The binder covers a helical surface of an RNA polymerase sigma subunit from Paenibacillus, where aromatic and aliphatic side chains lie among charged and polar ones.

Target, possibly a single domain: MTEQELAAAACAGDEEAFFSFLSIHKRKLYGIAYSYMHNESDALDMLQEGAYKGWLKCHTLKDPAAMLPWLIRILIRCCIEEIRRRKRRPPIVMEQAYRNSPEMVSVAKLDMENALNRLKPKYRHVIILRYYNDMTIPEIAKALGKAEGTVKTWLHQGLKQLRGKINYGGELRYDQQS

Starting minibinder, 76 residues: GEISREEFEEIIEETYEVVTKTNDEEEIEAAIKSLEKAAKRSTGGLSDKSMRLFIRLFFRFPDQTEVVIKILRSVQ

Binder helix 3 lies across target F19, L22, A51 and Y52, while helix 4 runs past target E16, F19 and S23. Every structure here is a model, and every effect on binding is computed from such models, not measured. Each candidate mutates the incumbent, the best binder so far.

## Candidate 1: F59Y and D63E

Binder F59 rests against target L22, L47, Q48 and A51, while loop residue D63 has no lasting contact. With both mutated, predicted affinity is far lower, and no reliable binding mode emerges. A hydroxyl may be costly in that largely nonpolar site, but the two effects cannot be separated.

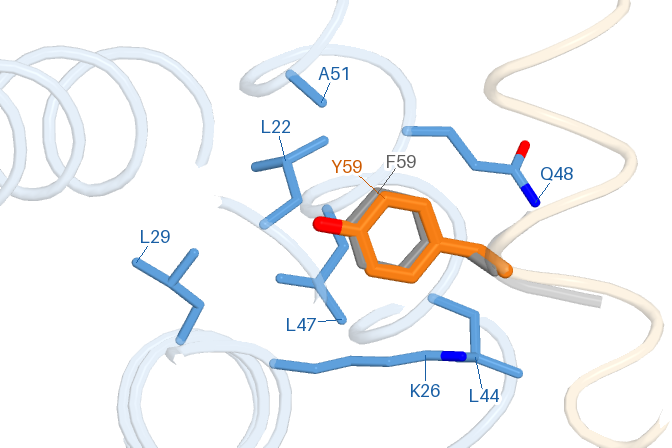
F59Y near target L22, L47, Q48 and A51, with the old side chain gray, the new one orange and target residues blue. Only one of the repeated predictions is pictured each time, with dashes for its possible hydrogen bonds; some don't hold up in repeat predictions, and the text doesn't count them.

## Candidate 2: P62E

The backbone of binder loop residue P62 hydrogen-bonds to target K26. The calculation is indifferent to the mutation. Glutamate only grazes the lysine, so opposite charges that are merely nearby seem to earn little.

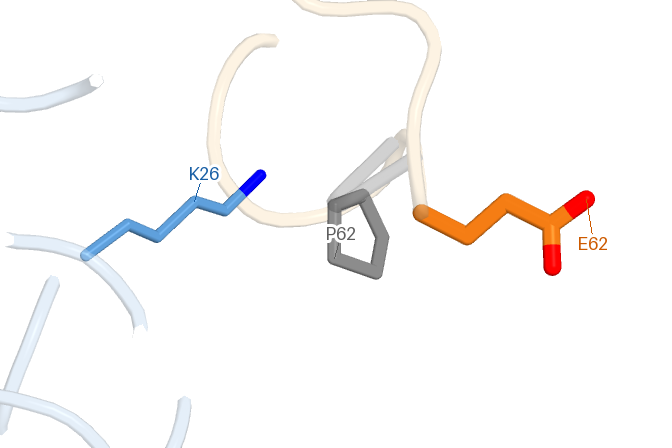
P62E beside target K26.

## Candidate 3: F54M

F54, on binder helix 3, leans on target F19. Predicted affinity is essentially unchanged. Methionine keeps that contact, although binder I69 loses its own with F19. Position 54 apparently does not need a ring.

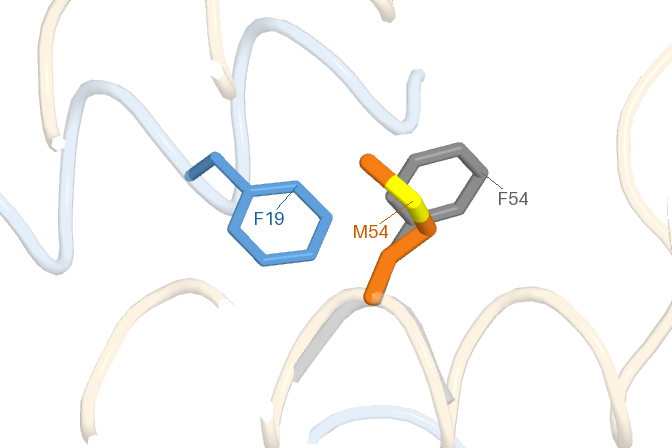
F54M beside target F19.

## Candidate 4: L46H and M51L

Binder loop residue L46 touches target E15, and M51 on helix 3 reaches target E15, F19 and W55. The pair is strongly disfavored by the calculation, which cannot place the binder with confidence. Branched leucine may fit poorly where flexible methionine did, or histidine may unsettle the loop.

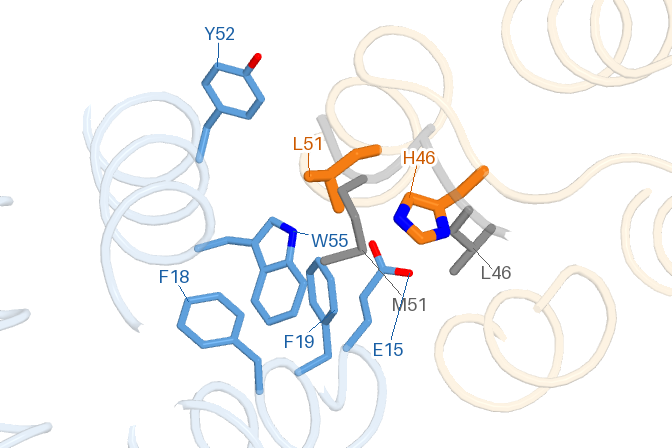
L46H and M51L with target E15, F18, F19, Y52 and W55.

## Candidate 5: D48P and F54L

On binder helix 3, D48 contacts target L56 and F54 contacts target F19. The predicted effect is positive, and this becomes the incumbent.

P48 just brushes target Y52, and L54 stays on F19. Binder M51 gains target F18 and binder L72 gains target E15 and E16, while binder I55 and I69 lose F18 and F19 respectively. Removing a charge beside nonpolar residues may help, as may the repacking, but neither mutation can be credited alone.

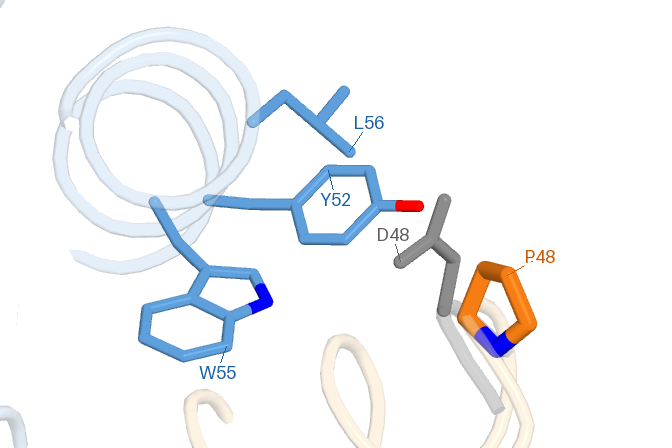
D48P with target Y52, W55 and L56.

## Candidate 6: R52K and V68L

Binder R52 lies against target Y52, and V68 on helix 4 against target F19. Predicted affinity falls. K52 keeps Y52, adds target Q48 and forms a salt bridge with target E49, but L68 has no stable contact, and binder L46, M51 and I55 each give up a partner. The disturbed packing plausibly outweighs the gains.

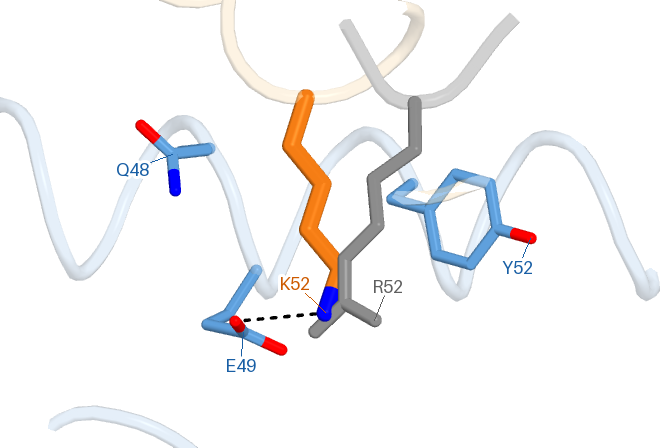
R52K with target Q48, E49 and Y52.

## Candidate 7: R73A

R73, on binder helix 4, lies along target E16 and forms a salt bridge with it. The calculation disfavors the mutation. Alanine scarcely reaches E16, so losing both the charge pair and the long side chain is the likely cost.

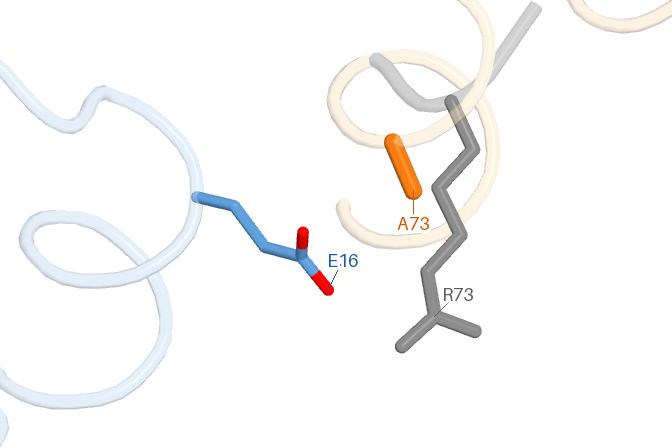
R73A opposite target E16.

## Candidate 8: P48V

Binder P48 makes only glancing contact with target Y52. The predicted effect is neutral. Valine sits more fully against the tyrosine, and binder I55 replaces M51 on target F18. Proline itself therefore seems dispensable, though it stays in the incumbent.

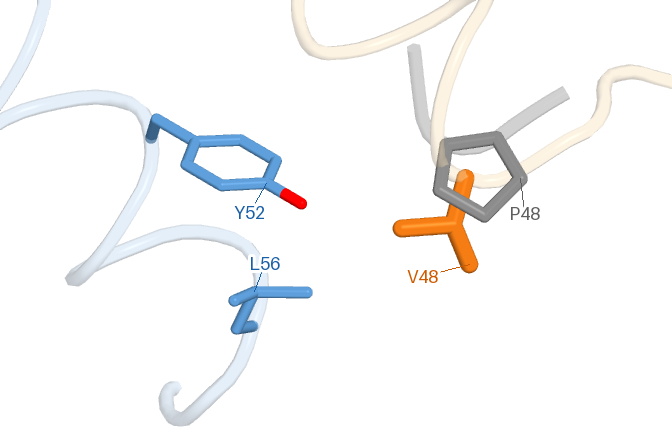
P48V with target Y52 and L56.

## Candidate 9: F58W

F58, on binder helix 3, nestles among target F19, L22, S23 and K26. Here predicted affinity drops sharply, and the model finds no convincing complex. The larger indole probably cannot fit the space that a phenyl ring fills.

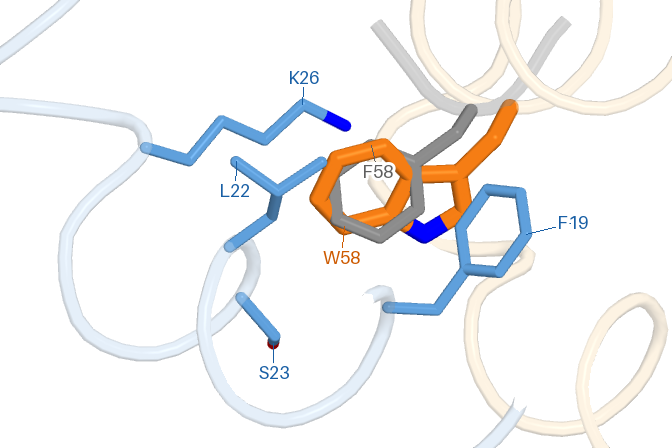
F58W among target F19, L22, S23 and K26.

## Candidate 10: R60H and T65E

Binder R60 has no persistent partner, while T65 on helix 4 touches and hydrogen-bonds to target S23. The calculation favors this pair, and both mutations enter the incumbent.

H60 also lacks a steady contact. E65 keeps the hydrogen bond and lies against target K26, forming a salt bridge. That makes glutamate the likelier contributor, though histidine is not tested alone.

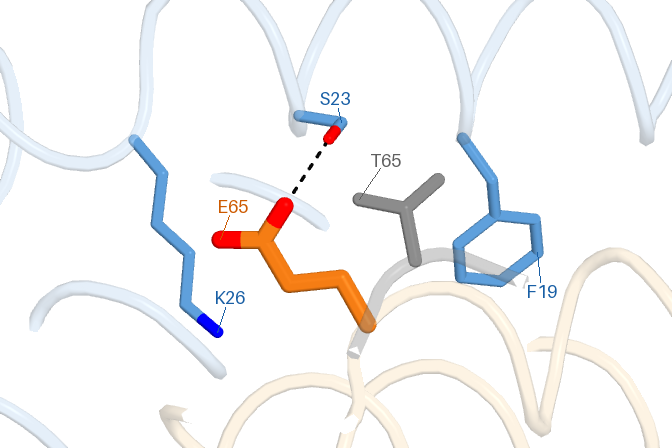
T65E with target F19, S23 and K26.

## Candidate 11: E65Q

Binder E65 links target S23 and K26 through its hydrogen bond and salt bridge. With glutamine, predicted affinity is lower. Both interactions disappear, leaving a faint touch on K26. Since the two side chains are nearly the same size, the negative charge appears to be what matters.

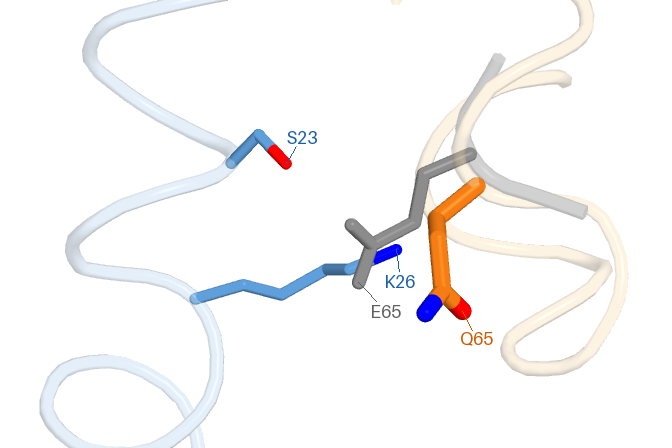
E65Q with target S23 and K26.

## Candidate 12: L46M and E65Y

Binder L46 contacts target E15, and E65 again starts out bound to target S23 and K26. The predicted effect is negative. M46 retains E15, while Y65 settles against target F19, S20 and S23, hydrogen-bonding to S20. These contacts apparently cannot replace the K26 salt bridge, although binder R52 also loses one with target E49 and methionine may share the blame.

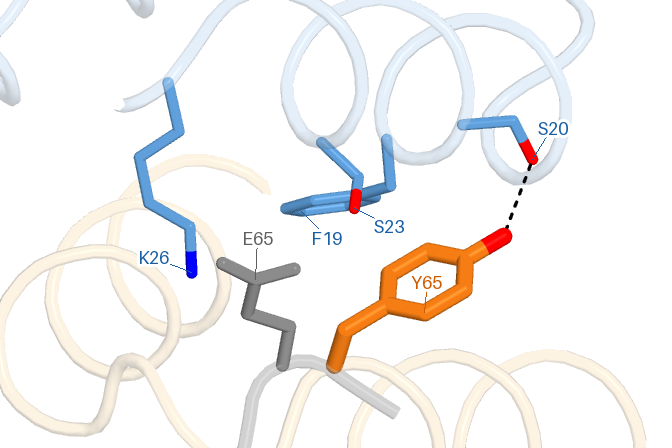
E65Y with target F19, S20, S23 and K26.

## Candidate 13: L72V

L72, on binder helix 4, meets target E15, E16 and F19. Predicted affinity is higher, making this the incumbent. Valine keeps the same partners, while binder E65 loses its hydrogen bond to target S23. A shorter side chain may let the helix sit more comfortably, but the contacts do not explain the gain.

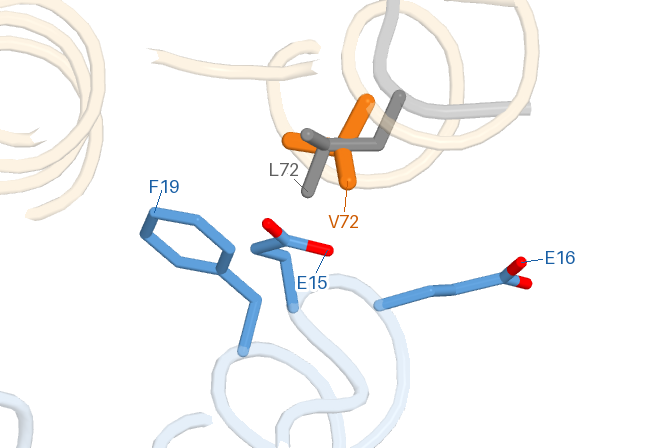
L72V with target E15, E16 and F19.

## Candidate 14: R52K and F59S

Binder R52 rests on target Y52, and F59 now spans target L22, K26, L47, Q48 and A51. The predicted effect is strongly negative, with no dependable docked arrangement. Lysine at 52 still allowed a complex in candidate 6, so suspicion falls on serine, which would leave the ring's site largely empty.

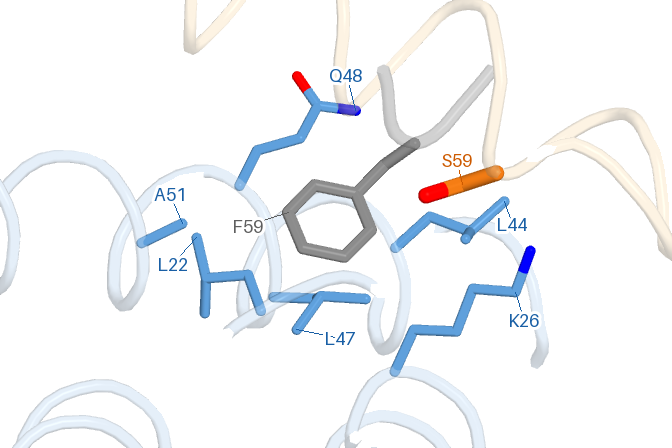
F59S with target L22, K26, L47, Q48 and A51.

## Candidate 15: F59Y and V72A

Binder F59 occupies that same site, and V72 touches target E15, E16 and F19. Predicted affinity holds about level, so the incumbent stays.

Y59 keeps target L22, L47 and Q48 but loses K26 and A51, while A72 retains valine's partners. Binder H60 picks up target L44, and E65 regains its hydrogen bond to target S23. Tyrosine can thus be accommodated, and candidate 1's result may reflect D63E or the different background.

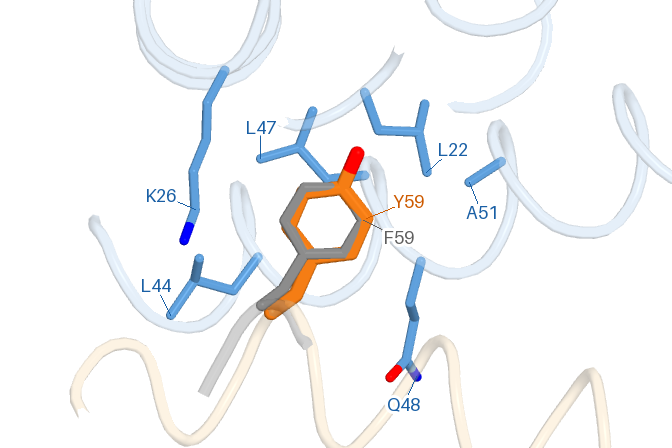
F59Y with target L22, K26, L44, L47, Q48 and A51.

## Candidate 16: R52Q and I69M

Binder R52 contacts target Y52, and I69 on helix 4 contacts target E16 and F19. The calculation shows no real preference. Q52 stays on Y52, and M69 keeps F19 while trading E16 for target S20. Packing seems to count for more than charge at 52, unless the two effects cancel.

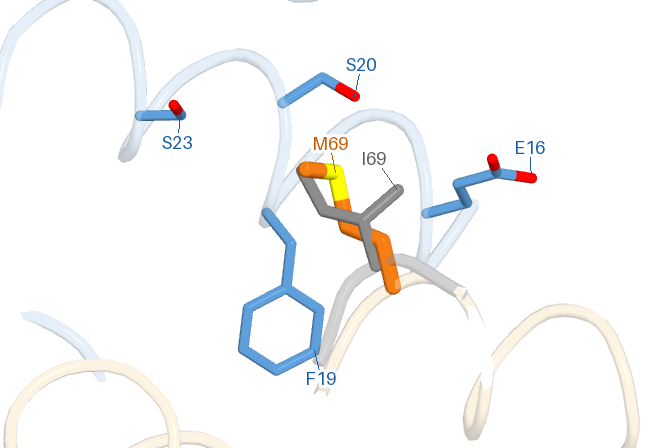
I69M with target E16, F19, S20 and S23.

## Candidate 17: R56K

R56, on binder helix 3, lies against target Q48. Predicted affinity stays much the same. Lysine preserves the contact, suggesting that either long, basic side chain will serve.

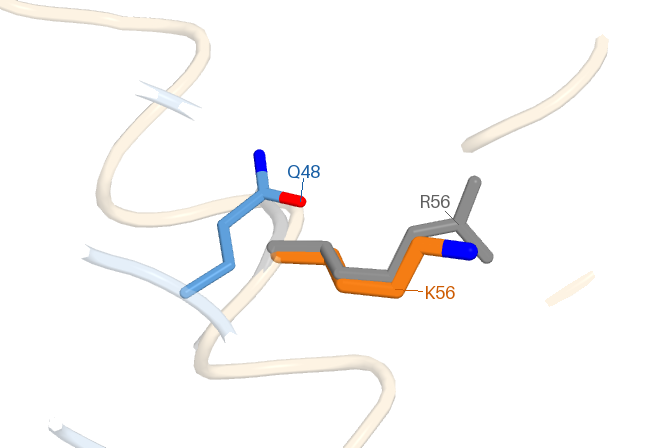
R56K beside target Q48.

## What this target wants

The best design is candidate 13, carrying D48P, F54L, R60H, T65E and L72V. Its modelled interface is confident, and its predicted affinity is far higher than that of the starting binder.

Final sequence: GEISREEFEEIIEETYEVVTKTNDEEEIEAAIKSLEKAAKRSTGGLSPKSMRLLIRLFFHFPDQEEVVIKIVRSVQ

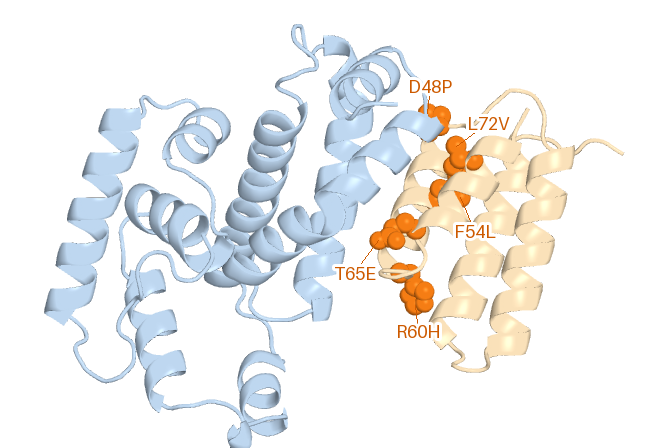
The final complex, with the target pale blue, the binder pale orange and side chains that differ from the start as orange spheres.

The predictions favor a nonpolar core around target F19, supplied by binder M51, L54, I55, F58, V68, I69 and V72, with I55 and F59 reaching across to target Q48 and A51. Size matters within this core: phenylalanine is preferred to tryptophan at 58, an aromatic ring seems needed at 59, and valine is favored over leucine at 72. At the edges, the calculation favors two charge pairs, binder E65 with target K26 and binder R73 with target E16.

Binder positions 48, 52, 54, 56, 62 and 69 appear more forgiving. The changes to avoid, on these predictions, are enlarging F58, shrinking F59 to a small polar residue and removing either charge pair. L46H, M51L, D63E and V68L also warrant caution, though each appears only alongside another mutation.